The target was a DUF3504 domain-containing protein from Anthozoa, possibly just one domain of the full protein. Its site combined strands, a neighboring helical surface and nearby loops, and the binder was a nanobody.

The target sequence: MKQQGEESVKHKPCIENEDLLRLKESAVMSPSAPQGLLNNVWFHITLYFCRRGREGQRNLKKSSFVFLQDENGNRYATMAHDEASKNHQGGLSDNTVSFEKLGRMYQTEHPNDEYNALCLYLEKLNPVCSAFFQYPKRSWKGPQEGVWFENRCLGVNKLGDMMKFLSKAANLSKIYTNHSVRATAITLWSDAGLSNRHGPRRVLAQTAKTRGGILEVPAY

The starting nanobody: EVQLVESGGGLVRAGGSLRLSCAASLRPSGRVIITMGWFRQDPGKEREFVAAINWILGTTSYPDSVKGRFTISKDNARNAVYLQMNNLKPEDTAVYYCAVALNFSGGPEDYDYWGQGTQVTVSS

A model of the two together, with the target as the first chain:
Amino acid sequence: MKQQGEESVKHKPCIENEDLLRLKESAVMSPSAPQGLLNNVWFHITLYFCRRGREGQRNLKKSSFVFLQDENGNRYATMAHDEASKNHQGGLSDNTVSFEKLGRMYQTEHPNDEYNALCLYLEKLNPVCSAFFQYPKRSWKGPQEGVWFENRCLGVNKLGDMMKFLSKAANLSKIYTNHSVRATAITLWSDAGLSNRHGPRRVLAQTAKTRGGILEVPAY
Amino acid sequence: EVQLVESGGGLVRAGGSLRLSCAASLRPSGRVIITMGWFRQDPGKEREFVAAINWILGTTSYPDSVKGRFTISKDNARNAVYLQMNNLKPEDTAVYYCAVALNFSGGPEDYDYWGQGTQVTVSS
């Protein structure tokens, strides 16, 4: 252990606001090319849906996500995991699915928002690969290609190091971890003034619904 | 849940044009359209993909057999899709079906709802 008093440094896992802005504006997150699109989608799926386990992320599929609209007609993406679990056995599953609030990634007015990036990602995935997270195509010739990814899923180690990679590639002020992404989501809910009375899952769902997306940086 | 109504089929001479329409009636179900597409089928044959449009991104897809002759477009307010068919050939004669996917998919078996079909007949 290289640090006494691990409370302050190791346990301030939130990504600072300056670094969130730097990350959002970085070419490393640009959806215009396969690597940037993968990075964008990975970061936001992790942020909205709190998938921190490398094996859990490796098991995601295209069918893991559903696209809905709320009572006001606002469009959002959410996890189908609980819904797929209900239908998996061909019968009525128990109520565990209905008791959990799922995060909502709302479509916004910004054309480069995380909702549109997710949709583009799903369209450009290799159709014969069942995994959601796939390796960027090495021979990619440009945005006009129908497939941007290889028939090859991202490995557990690659997924586990994604936020460290992004921290370095975007030259952030700190080297963050995947855990930092979940902590950031919870902090964004608190900064938005939402109560903690419903717990983290409710806060994430409410923030996504209220703000139309957690990472909409107000950069006028 | 989703009802699809096709229209615009009929009889046309080779070289002519037709415009098919398909309107989706959505119940308040919370689901959104991801893709709408057109397929066609001759009796006794499998359905053939004709055109698709991604509802969110607006991107379109066509097989080589219709590329350059057919154009798919959408109207978000009406939840409708259109197929403009130009320079029609006798081999374009078929029943044309509209389909909707509520999930991202890679093939015809992934479309969730299908219309009743509209006949297109191209005479020589």

Every structure and every effect on binding described here was computed, and none was measured. Residues are numbered sequentially along each chain, not by an antibody scheme, and all swaps were in the binder.

At the start, the binder's CDR1 loop lay along the target strand from Phe67 to Gln69. CDR2 met the target's helical surface from Tyr115 to Glu123, and Phe104 of CDR3 bridged the two. Each variant was made from the incumbent, the best design so far.

The first variant changed glycine 30 to aspartate, asparagine 54 to leucine, isoleucine 56 to leucine and asparagine 103 to tyrosine. Gly30 had shared a backbone hydrogen bond with target Gln69, and Asn54 had hydrogen-bonded to target Glu123. Ile56 had rested on target Tyr115 and Cys119, while Asn103 grazed target Val66. Predicted affinity fell sharply, and the binder could not be placed reliably. Losing a polar partner for Glu123 may have contributed.

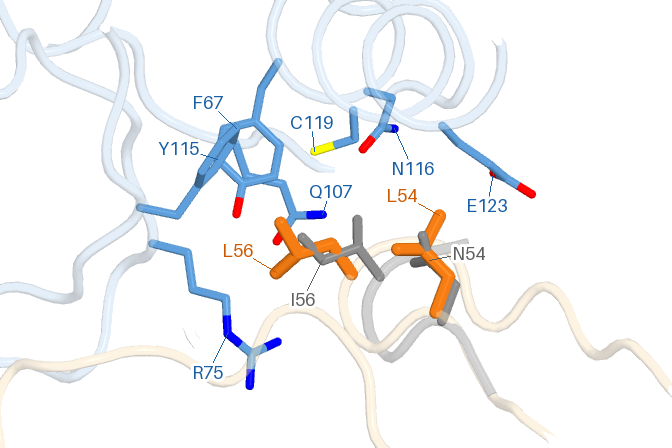
Isoleucine 56 to leucine and asparagine 54 to leucine, with old side chains gray, new ones orange, and target residues including Tyr115, Cys119 and Glu123 blue. Here and below, any dashes link polar atoms that lie close in one sampled model; the text goes by what most predictions agree on, which may be fewer bonds.

Next came glycine 30 to threonine, valine 32 to asparagine, leucine 57 to asparagine and asparagine 103 to aspartate. Val32 had covered the target strand and paired with its backbone at Phe67, while Leu57 had touched target Cys119, Leu120 and Glu123. The set was expected to hurt badly, and no dependable complex emerged. Making two hydrophobic contacts polar was a plausible cause.

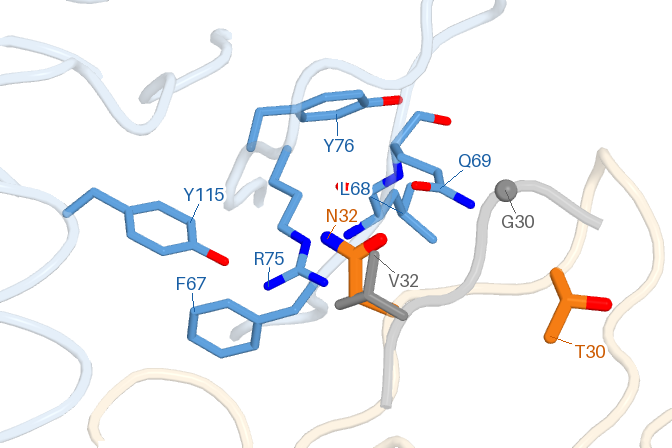
Valine 32 to asparagine and glycine 30 to threonine, overlaid on the earlier pose beside target Phe67, Leu68 and Gln69.

The third variant changed isoleucine 56 to arginine, at the contact with target Tyr115 and Cys119. Predicted affinity rose, making this the incumbent. Arginine still touched Cys119, hydrogen-bonded to target Asn116 and formed a salt bridge with target Glu123. Elsewhere, the backbone of binder Pro28 bonded to target Gln69 and Val32 reached target Arg75, although Leu57 left target Cys119 and Leu120. The long, positive side chain probably suited the polar groups along the helix.

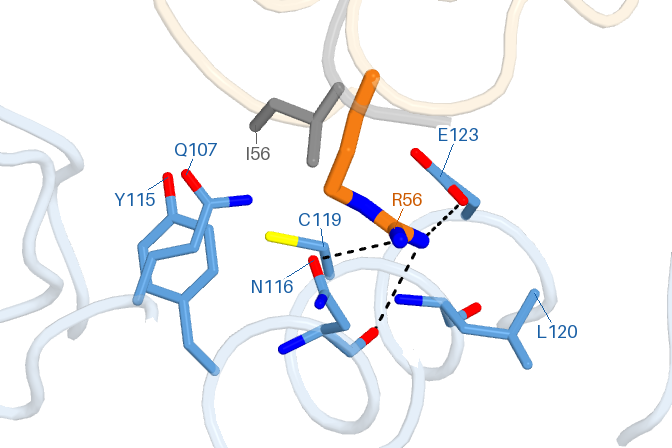
Isoleucine 56 to arginine, with target Asn116, Cys119 and Glu123.

With Arg56 in place, leucine 57 to phenylalanine replaced a residue that now touched only target Glu123. Predicted affinity was lower. The ring reached target Cys119 and Leu120 as well as Glu123, so the contacts did not explain the decline. Touching more of the target did not guarantee a better fit.

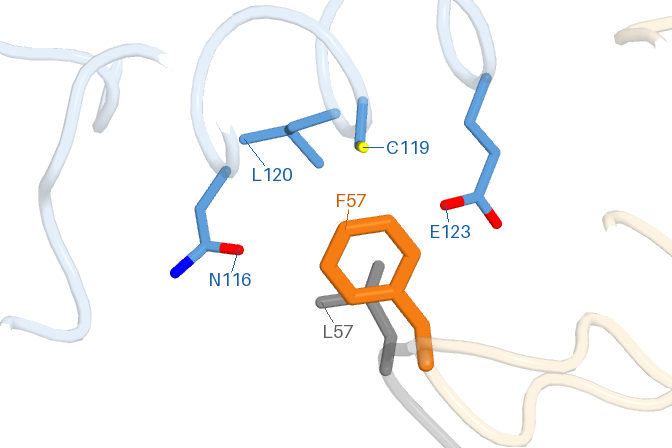
Leucine 57 to phenylalanine, with target Cys119, Leu120 and Glu123.

Another variant combined valine 32 to leucine, asparagine 54 to proline, leucine 57 to alanine and phenylalanine 104 to valine. Val32 had lain on the strand, Asn54 and Leu57 against target Glu123, and Phe104 among target Phe67, Cys119, Leu122 and Glu123. Predicted affinity dropped steeply, leaving the binder's placement uncertain. Proline cannot donate a hydrogen bond and valine fills less space than a ring, but neither effect was isolated.

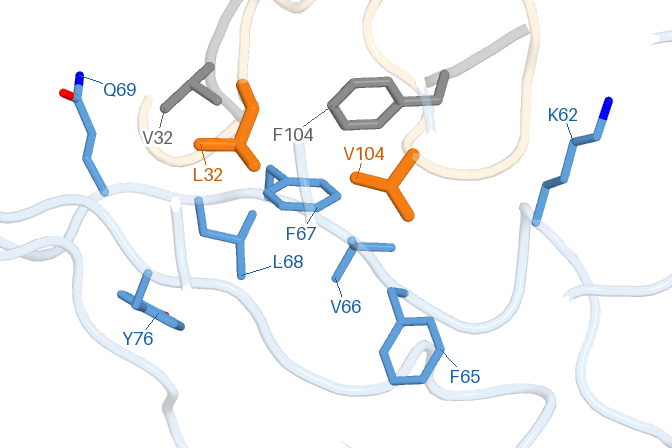
Valine 32 to leucine and phenylalanine 104 to valine, overlaid on the earlier pose near target Phe67, Leu68 and Gln69.

Glycine 30 to threonine was then tried alone, at the backbone bond to target Gln69. This swap was expected to hurt. That bond survived, but the one from binder Pro28 to Gln69 disappeared. Threonine may have shifted the loop while offering no new contact in return.

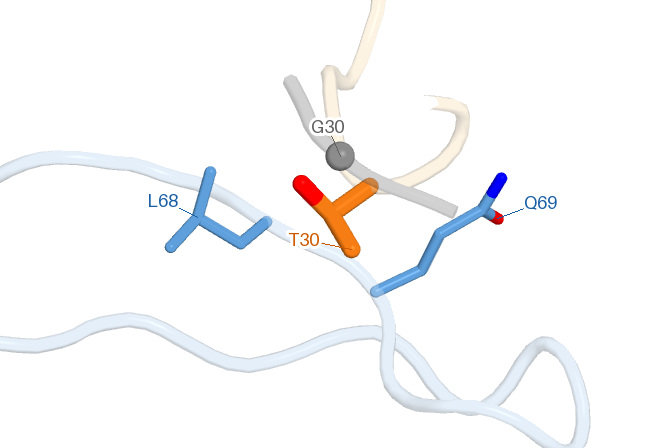
Glycine 30 to threonine, with target Leu68 and Gln69.

The seventh variant carried arginine 27 to histidine, arginine 31 to lysine, asparagine 54 to aspartate and phenylalanine 104 to tyrosine. Arg27 had lacked a steady partner, Arg31 had touched target Leu68, and Asn54 and Phe104 had both met target Glu123. Predicted affinity was far lower, with no trustworthy binding geometry. Aspartate might have repelled Glu123, or tyrosine's hydroxyl might have fitted poorly between strand and helix.

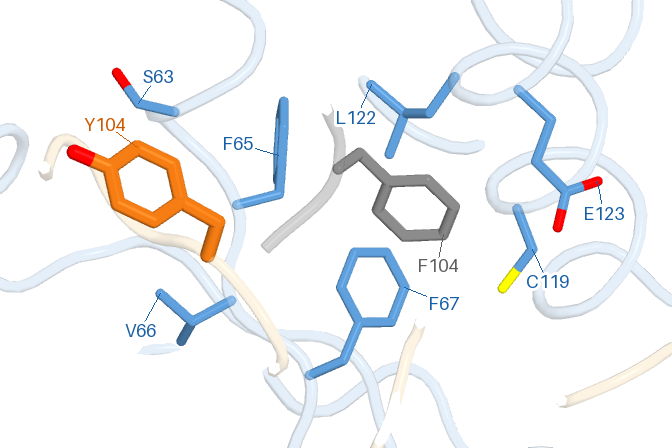
Phenylalanine 104 to tyrosine, overlaid on the earlier pose among target Phe67, Cys119, Leu122 and Glu123.

Then came serine 29 to alanine, glycine 30 to serine, leucine 57 to glutamate and phenylalanine 104 to asparagine. Ser29 had only brushed target Gln69, Asp70 and Glu71, next to Gly30's backbone bond, while Leu57 and Phe104 had leaned on the helix. A large fall in predicted affinity followed, and the binder had no clear placement. Possible causes included an added negative charge near target Glu123 and the loss of the bridging ring.

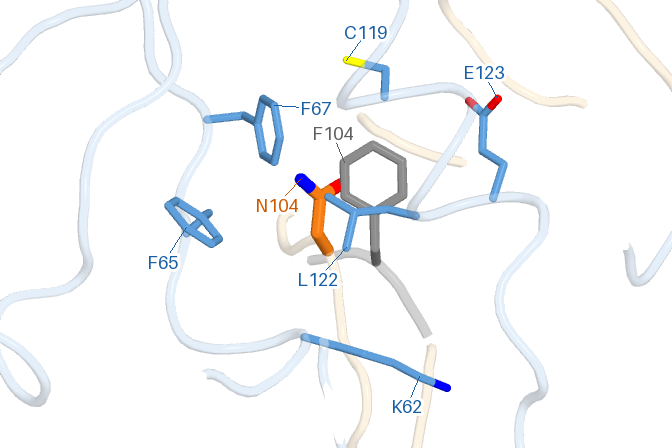
Phenylalanine 104 to asparagine, overlaid on the earlier pose near target Phe67, Cys119 and Leu122.

Arginine 31 to phenylalanine altered a residue lying against target Leu68. Predicted affinity was essentially unchanged, and the incumbent kept arginine. The ring made the same contact, suggesting that this position supplied packing surface and that its charge mattered little.

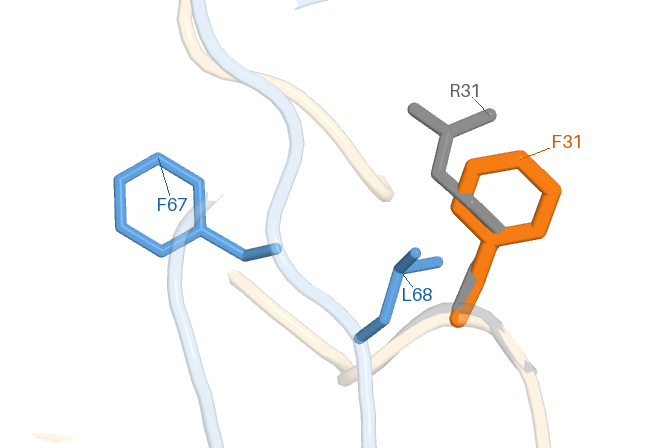
Arginine 31 to phenylalanine, with target Phe67 and Leu68.

The tenth variant changed only phenylalanine 104 to methionine, where the ring had touched target Phe67, Cys119, Leu122 and Glu123. It was expected to hurt greatly, and the complex could not be modelled with confidence. Methionine is also hydrophobic, so the site seemed to need a particular shape as well.

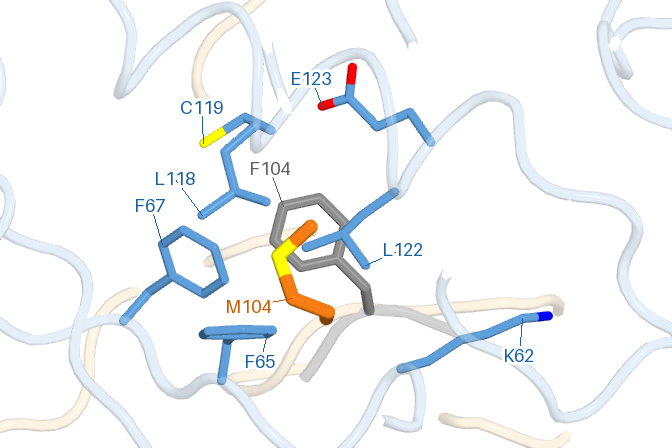
Phenylalanine 104 to methionine, overlaid on the earlier pose among target Phe67, Cys119 and Leu122.

Glycine 30 to leucine revisited the backbone pairing with target Gln69. Predicted affinity fell a long way. As with threonine, the pairing held, binder Pro28 lost its bond and the side chain gained nothing. These contacts did not explain why the penalty was so much larger.

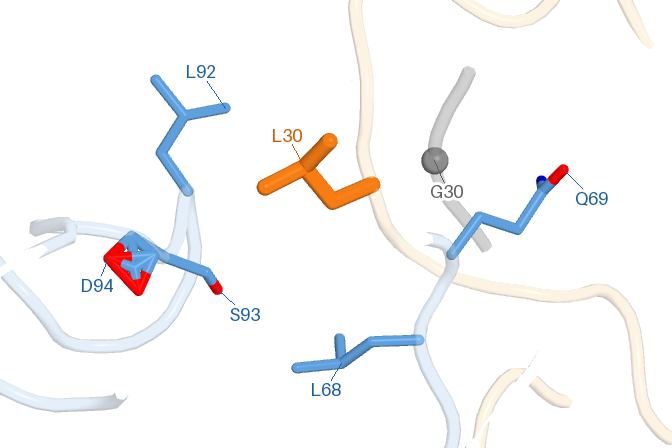
Glycine 30 to leucine, with target Leu68 and Gln69.

Phenylalanine 104 to tryptophan enlarged the ring between target Phe67 and the helix. Predicted affinity was much lower, although tryptophan touched the same target residues. The contacts offered no explanation, but the bigger ring may have fitted the space less comfortably.

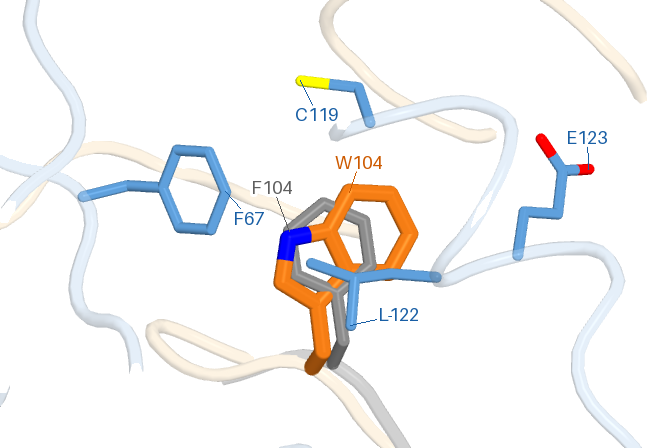
Phenylalanine 104 to tryptophan, with target Phe67, Cys119, Leu122 and Glu123.

The next variant combined glycine 30 to asparagine, tryptophan 55 to methionine, arginine 56 to isoleucine and glycine 106 to lysine. Gly30 had paired with target Gln69, and Arg56 had engaged target Asn116, Cys119 and Glu123. Trp55 and Gly106 had made no lasting contact. Together the swaps were expected to help, and all four entered the new incumbent.

Asn30 kept the pairing, added a hydrogen bond to Gln69's backbone and touched target Leu68, although Pro28's bond was lost again. Lys106 bonded to the backbone of target Glu123, while Met55 only skimmed target Arg75. Ile56 returned to target Tyr115 and Cys119, and Leu57 regained target Cys119 and Leu120. These gains probably outweighed arginine's lost polar contacts, but no single swap could be credited.

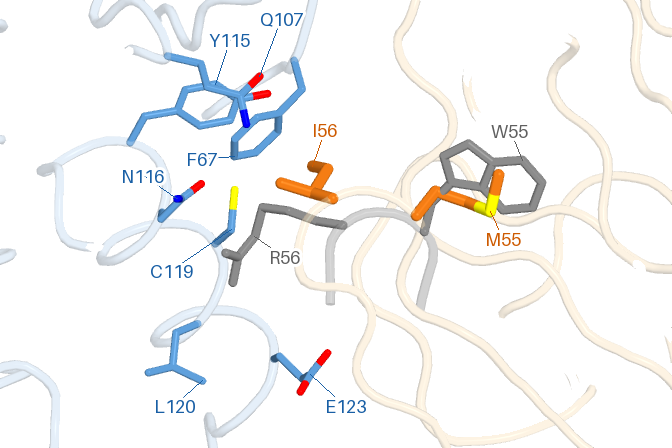
Arginine 56 to isoleucine and tryptophan 55 to methionine, with target Tyr115, Asn116, Cys119 and Glu123.

Isoleucine 34 to leucine reshaped a side chain resting on target Phe67. Predicted affinity was higher, and the swap was kept. Leucine held the same contact, while binder Ile56 now also reached target Arg75. Moving the side chain's branch point may have let the surfaces settle together more closely.

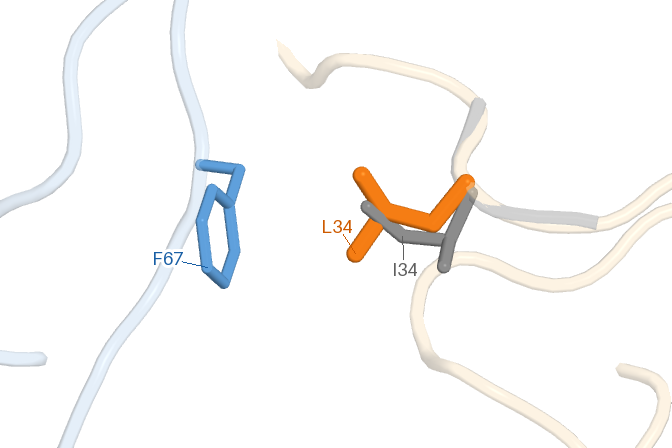
Isoleucine 34 to leucine, with target Phe67.

The fifteenth variant changed asparagine 30 to leucine, leucine 34 to alanine, isoleucine 56 to leucine and lysine 106 to arginine. Asn30 and Leu34 had held the strand, and Ile56 had touched target Arg75, Tyr115 and Cys119. Lys106 had lain against target Pro127, bonding to the target backbone at Glu123 and Gly146. Predicted affinity fell, so the incumbent stayed.

Leu30 retained only the backbone pairing, Ala34 lost target Phe67, and Leu56 lost Arg75. Binder Leu57 and Phe104 also gave up some contact with the helix. Arg106 traded lysine's contacts for a salt bridge with Glu123, and binder Asn103 bonded to the backbone of target Phe65, but these gains apparently did not cover the losses.

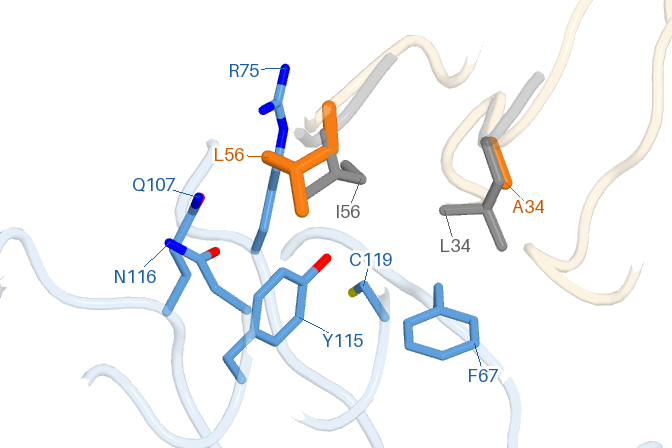
Isoleucine 56 to leucine and leucine 34 to alanine, with target Phe67, Arg75, Tyr115 and Cys119.

The best design overall was therefore the fourteenth variant, with predicted affinity far above the start. It carried glycine 30 to asparagine, isoleucine 34 to leucine, tryptophan 55 to methionine and glycine 106 to lysine.

Its sequence: EVQLVESGGGLVRAGGSLRLSCAASLRPSNRVILTMGWFRQDPGKEREFVAAINMILGTTSYPDSVKGRFTISKDNARNAVYLQMNNLKPEDTAVYYCAVALNFSKGPEDYDYWGQGTQVTVSS

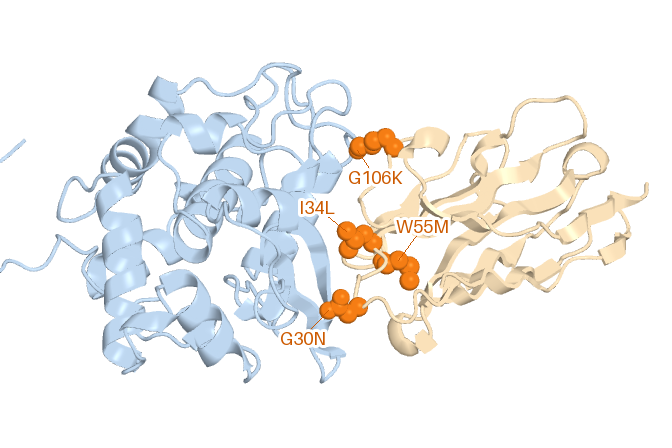
The final complex, with the target pale blue, the binder pale orange and side chains that differ from the start as orange spheres.

So what did this target want? Along its strand, the predictions favored backbone pairing from binder positions 30 and 32, with Val32 and Leu34 against target Phe67. Position 30 accommodated glycine or, alongside other swaps, a hydrogen-bonding asparagine, while position 31 accepted arginine or phenylalanine. On the helix, they favored binder Ile56 and Leu57, with arginine a useful alternative at 56. Binder Asn54 and Thr59 supplied hydrogen bonds to target Glu123, and Lys106 reached its backbone. Between strand and helix, they strongly preferred phenylalanine at 104, where even methionine and tryptophan were costly. They argued against threonine or leucine at 30 and phenylalanine at 57 and, less certainly because those swaps came in groups, against acidic side chains facing target Glu123.